Side-chain chemistry of an antibody Fv against a Clonostachys protein

A largely helical surface that mixes leucines, isoleucines and alanines with charged residues poses a chemical problem: a binder must cover the nonpolar patches without depriving nearby charges of water or hydrogen-bond partners. The surface here belongs to a carboxymuconolactone decarboxylase-like domain-containing protein from Clonostachys. All structures and binding effects below are model predictions, not experimental findings.

Target sequence: MSDDKLTTGARLALEFFGAEPLQKIGADARDDLPNSIGREYIAEVCFSSYDRPGLEFRERLMINIAMLVALNRAPELRLHIWAGLKNGLTEEQICEIIRHTMIYCGVPAGRDALRIASDIFHERKQAAEKSSGKERL

Starting Fv: VH: EVQLVESGGGLVQPGGSLRLSCAASGFPIDYKVMSWVRQAPGKGLEWVSLITAVSKYPYYADSVKGRFTISRDNSKNTLYLQMNSLRAEDTAVYYCARDYATFYFSSDDVWGQGTLVTVSS VL: DIQMTQSPSSLSASVGDRVTITCQASQDKYVLSNWYQQKPGKAPKLLIYDNNKLQTGVPSRFSGSGSGTDFTFTISSLQPEDIATYYCQQAFFTYSTFGQGTKVEIK

Predicted structure:
């Protein structure tokens, strides 16, 4: 029996972002109506759409990052840059996507996006160094 | 304070029906994933059902699909479990819980004391 | 659809011992594990959520780890008050499954 859209979207959101970014959003959010609507509706409507054939997560992330730079959606852009790295985009590719958006969206939007990318790359490096130090034999 | 209290358990014959209630106090259930979990005497925990926080979609364990119905009445701040076509293997203590679900990332589980359902002739 | 196979079914250890309990999911559907403690006649209590996160108010001797289909719960130094049955649970958004339980006793 196939999963419904809410189940499918929740699974895909977890695969797309990973548990830790979603947990941080949940831990930082109030347990109230707006946040409950957001969690359920985004899974049911947005992420269930990622079950469609034709584009993989990596390709969707390239598109999402470009659109989020153009729309100046910094909090969401942070999440999608992190997801990009998780899903196989390199730091160089993320920077090239942002550089490409400057051609059409202007330097201020692209510069803001490069600062966000720099913060995420730094945070990821620090997390990796902490994990590597604990895992060394 | 935050509390869940189950009621409606009892003795019922196979094939019979029973309705469990779970009254919540100290928080509105409107925005919470709510669950039923059961435990047969001397056995482990078995998830039975949940209902989502705002979309109100019900989900069921395979062992109870088609026989049990979860619902909530937000105006009474109460969760329900309608149990039909009861079988001996449904004999258990039934717990109501404010459920932890991965996508919701709430660390805030709350359990009731349980209500015993006995299905026998 | 996903089964959680928990092992061992019971164990006996001395105060201060390191105790390890494992769970294996039957499918890798990107599930996360939760771990519960249950004392006789009481409702379960959440200790660990999302594989490795410690619930508020739970002592730091409890920990969890794992990914994919293999999950581990550890008590670093068993205490007398830790006598209980422990359950793993897969934490998927719209359904849930518990392991069979592990009864922990003191030698």
């Amino acid at each position: 029996m196939s999963d419904d859209k809410l189940t499918t979207g929740a699974r895909l959101a977890l695969e797309f972002f990973g548990a830790e970014p979603l947990q941080k959003i949940g831990a930082d959010a109030r347990d109230d109506l707006p946040n409950s609507i957001g969690r359920e509706y985004i899974a049911e409507v947005c992420f269930s759409s990622y079950d469609r054939p034709g584009l993989e997560f990596r390709e969707r992330l390239m598109i999402n990052i470009a659109m989020l730079v153009a729309l100046n959606r910094a909090p969401e852009l942070r999440l999608h840059i992190w997801a990009g790295l998780k899903n196989g985009l390199t730091e160089e590719q993320i920077c090239e996507i942002i550089r490409h958006t400057m051609i059409y969206c202007g330097v201020p939007a692209g510069r803001d996006a490069l600062r966000i990318a720099s913060d995420i790359f730094h945070e990821r490096k620090q997390a990796a160094e902490k994990s590597s130090g604990k895992e060394r034999l | 304070e935050v509390q869940l209290v189950e009621s409606g358990g009892g003795l019922v014959q196979p094939g019979g029906s029973l309705r469990l209630s779970c009254a919540a106090s100290g928080f509105p259930i409107d925005y919470k994933v709510m669950s039923w979990v059961r435990q047969a005497p001397g056995k482990g925990l078995e998830w039975v059902s949940l209902i989502t926080a705002v979309s109100k979609y019900p989900y069921y364990a395979d062992s109870v699909k088609g026989r049990f119905t979860i619902s909530r009445d937000n105006s009474k701040n109460t969760l329900y479990l309608q149990m039909n076509s009861l079988r001996a293997e449904d004999t258990a203590v039934y717990y109501c819980a404010r459920d932890y679900a991965t996508f919701y990332f709430s660390s805030d589980d709350v359990w009731g004391q349980g209500t015993l359902v006995t299905v026998s002739s | 659809d996903i089964q959680m196979t928990q092992s061992p079914s019971s164990l006996s250890a001395s105060v201060g011992d390191r105790v390890t309990i494992t769970c294996q999911a039957s499918q890798d559907k990107y599930v996360l594990s939760n771990w519960y403690q249950q004392k006789p006649g009481k409702a379960p209590k959440l200790l660990i959520y999302d594989n490795n996160k410690l619930q508020t108010g739970v002592p730091s001797r409890f920990s969890g780890s794992g990914s994919g289909t293999d999950f581990t719960f550890t008590i670093s130094s068993l205490q007398p008050e830790d006598i209980a049955t422990y359950y793993c649970q897969q934490a998927f958004f719209t359904y849930s499954t518990f392991g069979q339980g592990t009864k922990v006793e003191i030698k």

Numbering is sequential along each chain. Binder residues carry the prefix VH or VL, and unprefixed residues belong to the target. Each variant is made from, and compared with, the running best.

1. VH S106N is predicted to boost binding greatly and is carried forward. The serine in CDR-H3 only grazes D31, and the asparagine makes no steady contact. The gains lie elsewhere: VH Y100 packs against D31, the VH A101 backbone hydrogen-bonds to it, and VH Y59 reaches L6. The effect is probably indirect, perhaps through loop conformation.

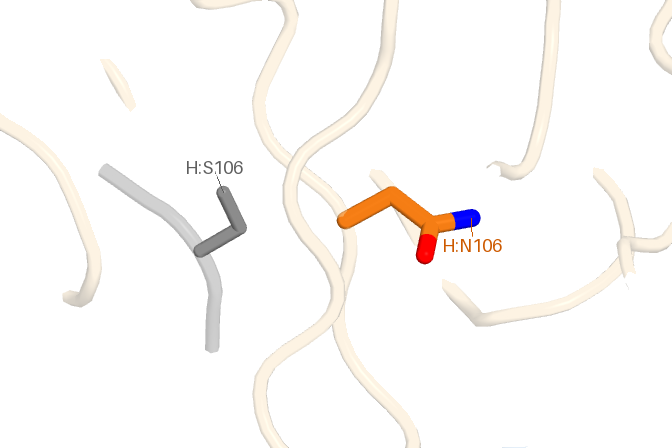
VH S106N, with the old binder laid onto the new pose and no target residue near enough to draw; close-ups show old side chains in gray, new in orange and target residues in blue. In every panel, a dashed line is a polar contact in that particular model; the text goes by what most predictions agree on, which may be fewer bonds.

2. VH A53N+Y104F outperforms in silico and becomes the running best. In CDR-H2, VH N53 trades a backbone hydrogen bond to E40 for a hydrogen bond to S36. In CDR-H3, VH F104 loses the tyrosine's bonds to the R39 and A43 backbone and its packing on A13 and L14, but still rests against A10, R39 and A43. Neighbouring VH F103 gains I42, and VH F105 gains Q23. A less polar ring may suit this alanine-lined patch, although neither substitution is isolated.

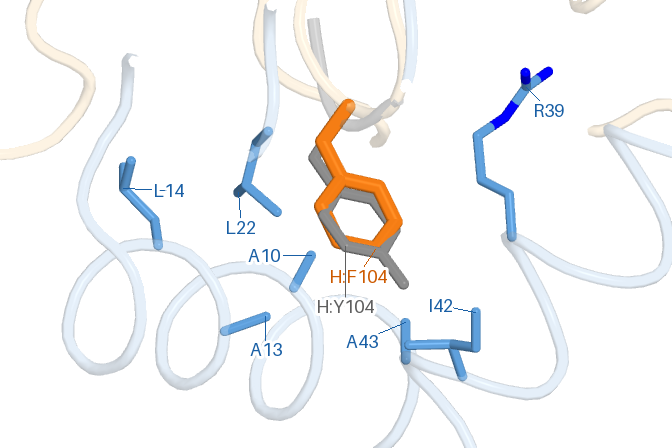
VH Y104F beside A10, A13, R39 and A43.

3. With VH Y57S+VL F93L, predicted binding is weaker, and the pair is dropped. VH Y57 in CDR-H2 covers L6 and hydrogen-bonds to E44, whereas serine holds no steady contact. VL F93 in CDR-L3 spans L6, A10, R39 and E40, but leucine retains only L6. Both smaller side chains plausibly leave helical surface uncovered.

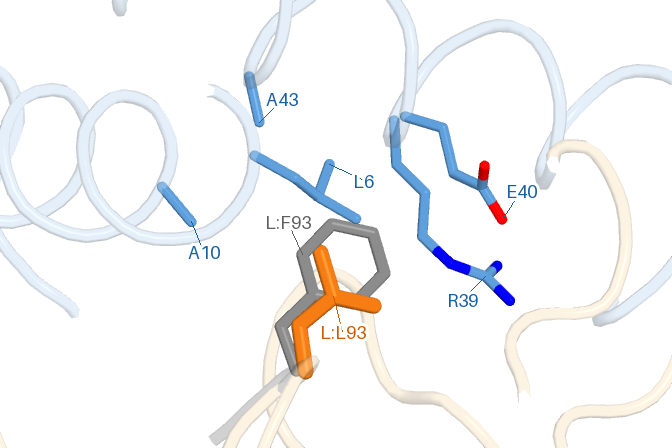
VL F93L near L6, A10, R39 and E40.

4. VL F93Y is predicted to be tolerated, leaving the running best unchanged. Tyrosine keeps L6, A10 and R39 but loses E40, as does the VH V54 backbone. The ring appears to do the useful work, with no net benefit from a hydroxyl.

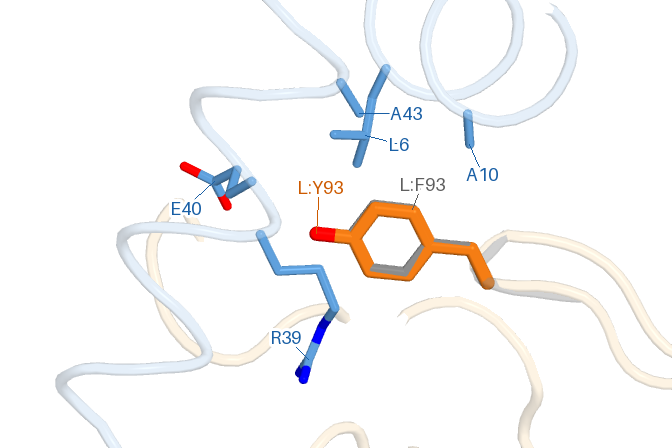
VL F93Y near L6, A10, R39 and E40.

5. The modelled interface deteriorates with VH Y59S+VL D50N, which is not kept. VH Y59 in CDR-H2 hydrogen-bonds to D4 and packs against D4 and L6; serine loses these contacts. VL position 50 in CDR-L2 merely brushes Q23 as either residue, so the missing tyrosine is the likelier cause.

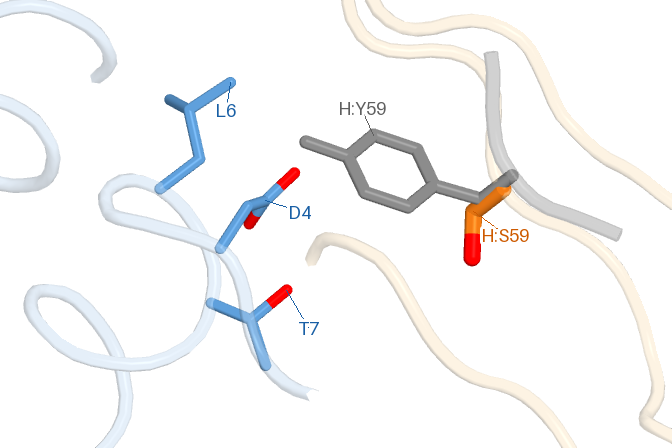
VH Y59S beside D4, L6 and T7.

6. VL L32F+F92I leaves predicted binding about the same and is not adopted. In CDR-L1, VL F32 adds A19 and E20 to the leucine's contact with Q23. In CDR-L3, VL I92 scarcely reaches A10 and L14, which the phenylalanine covered. Gain and loss may cancel, or both positions may matter little.

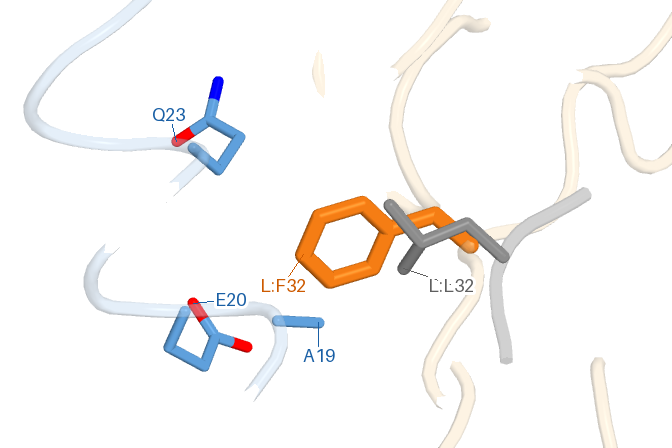
VL L32F beside A19, E20 and Q23.

7. VH Y100F is predicted to be severely damaging and is discarded. Removing one hydroxyl ends this CDR-H3 residue's packing against D31, while VH T102 loses Q23 and VH F103 loses I25. The tyrosine shows no hydrogen bond to the target, so the contacts explain the penalty only partly. Its polar tip may suit the acidic surroundings or steady the loop.

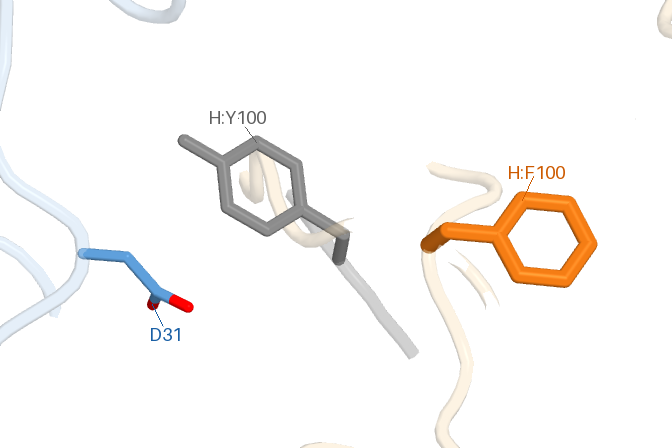
VH Y100F near D31.

8. VH T102D+VL D50W underperforms markedly in silico and is set aside. VH T102 in CDR-H3 lies against Q23 and G26, but aspartate keeps only G26. VL W50, despite its bulk, still only skims Q23. Shielding a carboxylate from water against a helix could be costly, though the tryptophan may also contribute.

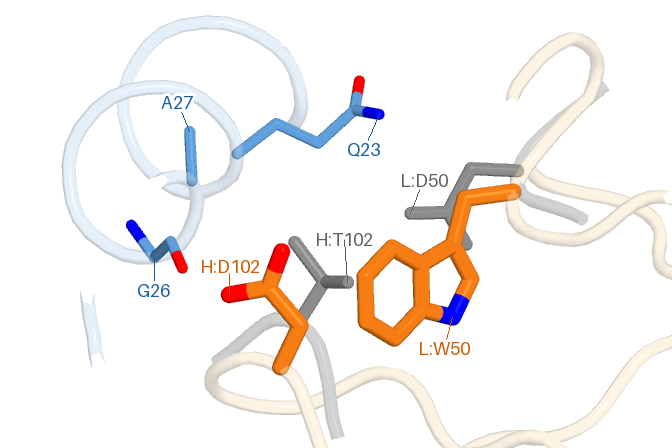
VH T102D and VL D50W near Q23, G26 and A27.

9. For VH N53E+F103I+F104Y, predicted binding is much weaker, and the running best stands. VH E53 keeps the bond to S36 and adds a salt bridge to R39, while VH Y104 recovers its bonds to the target backbone. However, VH F103 spans L22, I25, R39 and I42, with a backbone hydrogen bond to R39, and isoleucine reaches only L22, I25 and G26. VH K32 and VH A101 also lose hydrogen bonds to D31. New polar contacts apparently do not offset these losses.

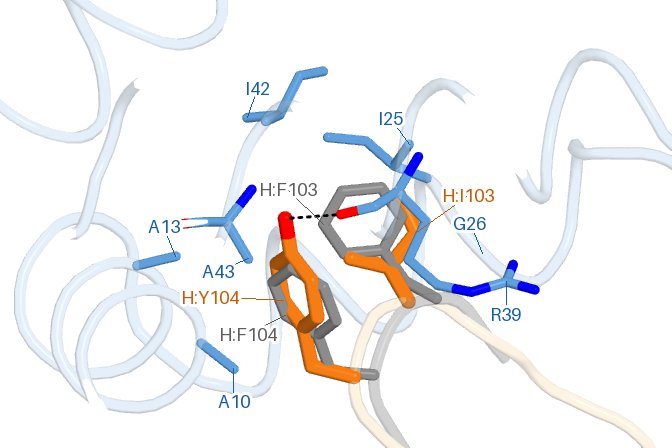
VH F104Y and VH F103I among A10, I25, G26, R39, I42 and A43.

10. VH Y100H+F103T+F105S is predicted to diminish binding sharply and is rejected. VH H100 hardly meets D31. VH T103 retains only L22, packing against it and bonding to its backbone, and VH S105 gives up the phenylalanine's hold on L14, A19 and Q23. Small polar residues seem poor cover for this nonpolar stretch, but the three effects cannot be separated.

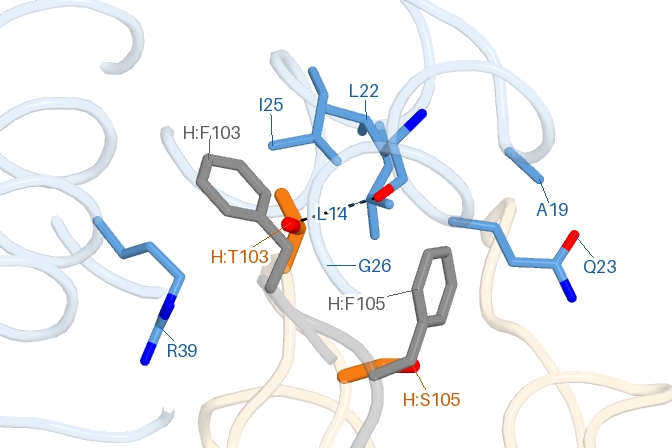
VH F103T and VH F105S near L14, A19, L22, Q23, I25 and R39.

11. VH Y31L+N53G+F103Y underperforms in silico and is not retained. VH L31 in CDR-H1 preserves the tyrosine's packing on D32 and L33, but VH G53 forfeits the bond to S36. VH Y103 keeps most of the phenylalanine's contacts, exchanging I42 for G26. Contacts with D31 from VH K32, VH Y100 and VH A101 are also lost, suggesting a disturbance beyond the substituted positions.

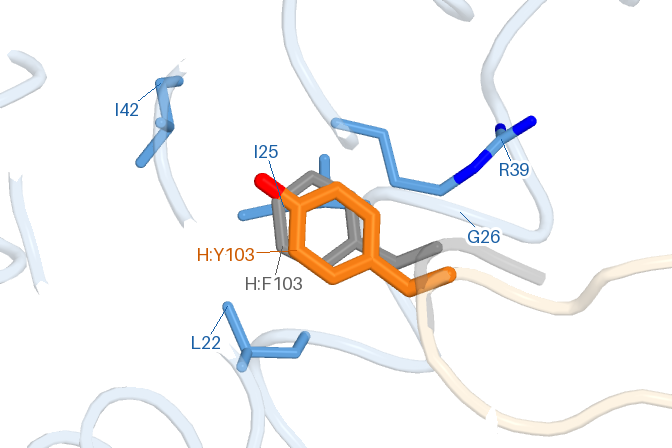
VH F103Y among L22, I25, G26, R39 and I42.

12. VH Y31N+F103W is predicted to be damaging, so the running best remains. VH N31 replaces packing on D32 and L33 with glancing contacts. VH W103 touches the same four residues as phenylalanine but lacks the backbone bond to R39, perhaps because the larger ring displaces the main chain. Either change could be responsible.

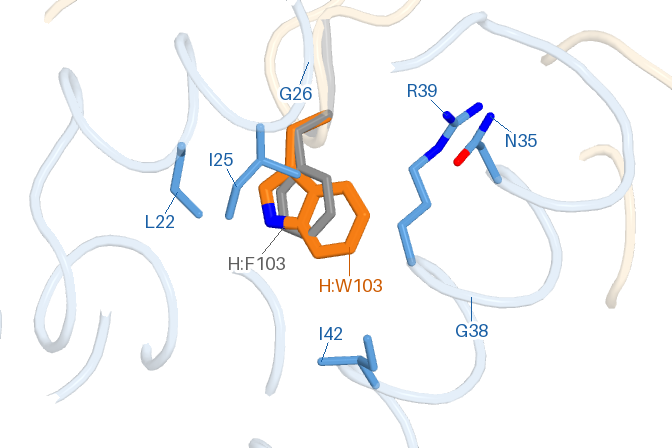
VH F103W among L22, I25, R39 and I42.

13. The modelled interface deteriorates substantially with VH T52Y+V54S+A101N, which is dropped. VH Y52 packs against E40, which threonine only grazed, and VH N101 exchanges a backbone bond to D31 for packing and hydrogen bonding with R39. VH V54 in CDR-H2 covers S36, I37 and E40 and bonds to E40 through its backbone; serine keeps only a faint touch on E40. Losing the valine is a plausible cause, as is crowding by the tyrosine.

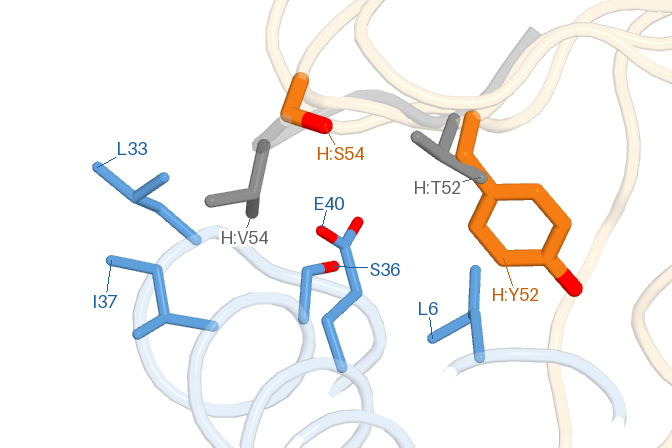
VH V54S and VH T52Y near L6, S36, I37 and E40.

14. VH Y59F+VL F93L gives far weaker predicted binding and is not kept. VH F59 still packs against D4 and L6 but cannot hydrogen-bond to D4, and VL L93 again retains only L6. With variants 3 and 5, this suggests that both the VH Y59 hydroxyl and the VL F93 ring matter, although neither loss is tested alone.

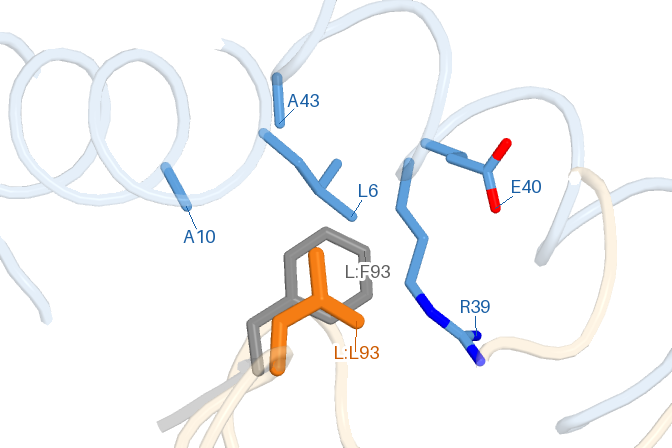
VL F93L near L6, A10, R39, E40 and A43.

15. VH Y31D+T52L+A101Q is predicted to be advantageous and becomes the running best. VH D31 keeps the packing on D32 and hydrogen-bonds to the L33 backbone. VH L52 packs against L6 and E40, firming up the threonine's marginal contacts. VH Q101 engages R39 while keeping the backbone bond to D31 that asparagine lost in variant 13, possibly thanks to its longer reach. These gains, which cannot be credited individually, appear to outweigh VH Y57 losing E44 and VH Y59 losing L6.

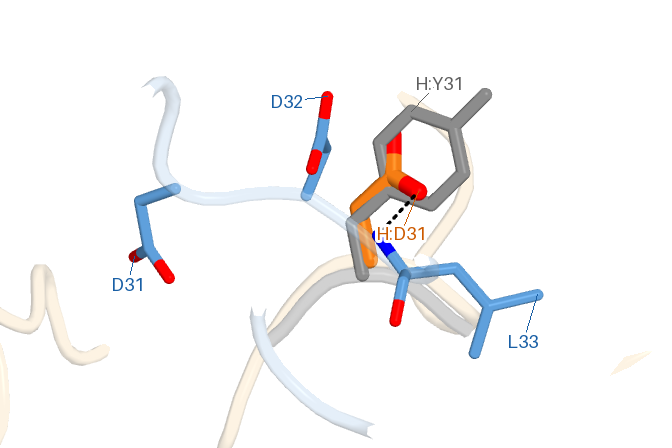
VH Y31D beside the target's D31, D32 and L33.

The overall best is variant 15, carrying VH Y31D+T52L+A53N+A101Q+Y104F+S106N with VL unchanged. Its interface is modelled with confidence, and its predicted binding is far stronger than that of the starting Fv.

Final Fv: VH: EVQLVESGGGLVQPGGSLRLSCAASGFPIDDKVMSWVRQAPGKGLEWVSLILNVSKYPYYADSVKGRFTISRDNSKNTLYLQMNSLRAEDTAVYYCARDYQTFFFNSDDVWGQGTLVTVSS VL: DIQMTQSPSSLSASVGDRVTITCQASQDKYVLSNWYQQKPGKAPKLLIYDNNKLQTGVPSRFSGSGSGTDFTFTISSLQPEDIATYYCQQAFFTYSTFGQGTKVEIK

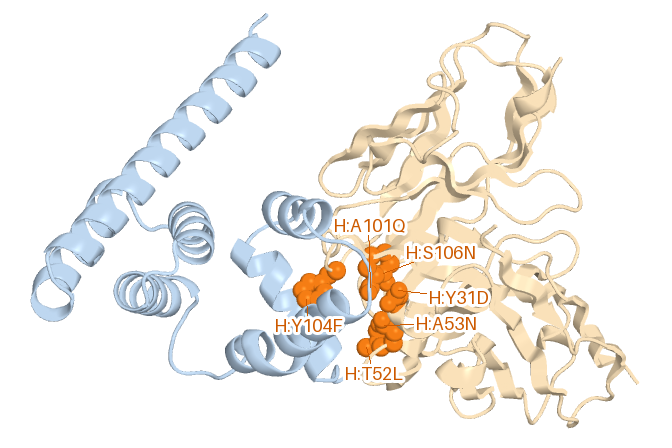
The final complex, with the target in pale blue, the binder in pale orange and side chains that differ from the start as orange spheres.

Against this target, the predictions favor an aromatic centre with well-placed polar partners around it. The centre comprises VH F103 against L22, I25 and I42, VH F104 against A10 and A43, VH F105 against L14 and A19, and phenylalanine or tyrosine at VL 93 over L6 and A10. Aliphatic VH L52 and VH V54 flank E40, which accepts hydrogen bonds from VH S55 and the VH V54 backbone. On the polar side, the favored arrangement pairs VH K32 and VH Y100 with D31, VH Y59 with D4, VH N53 with S36, VH Q101 with R39 and VH D31 with the L33 backbone.

The clearest single-residue preferences are asparagine over serine at VH 106 and tyrosine over phenylalanine at VH 100. Less certainly, because these substitutions come in combinations, the predictions argue against replacing VH F103, shrinking VH V54, VH Y57, VH F105 or VL F93, removing the VH Y59 hydroxyl, or placing an acid at VH 102.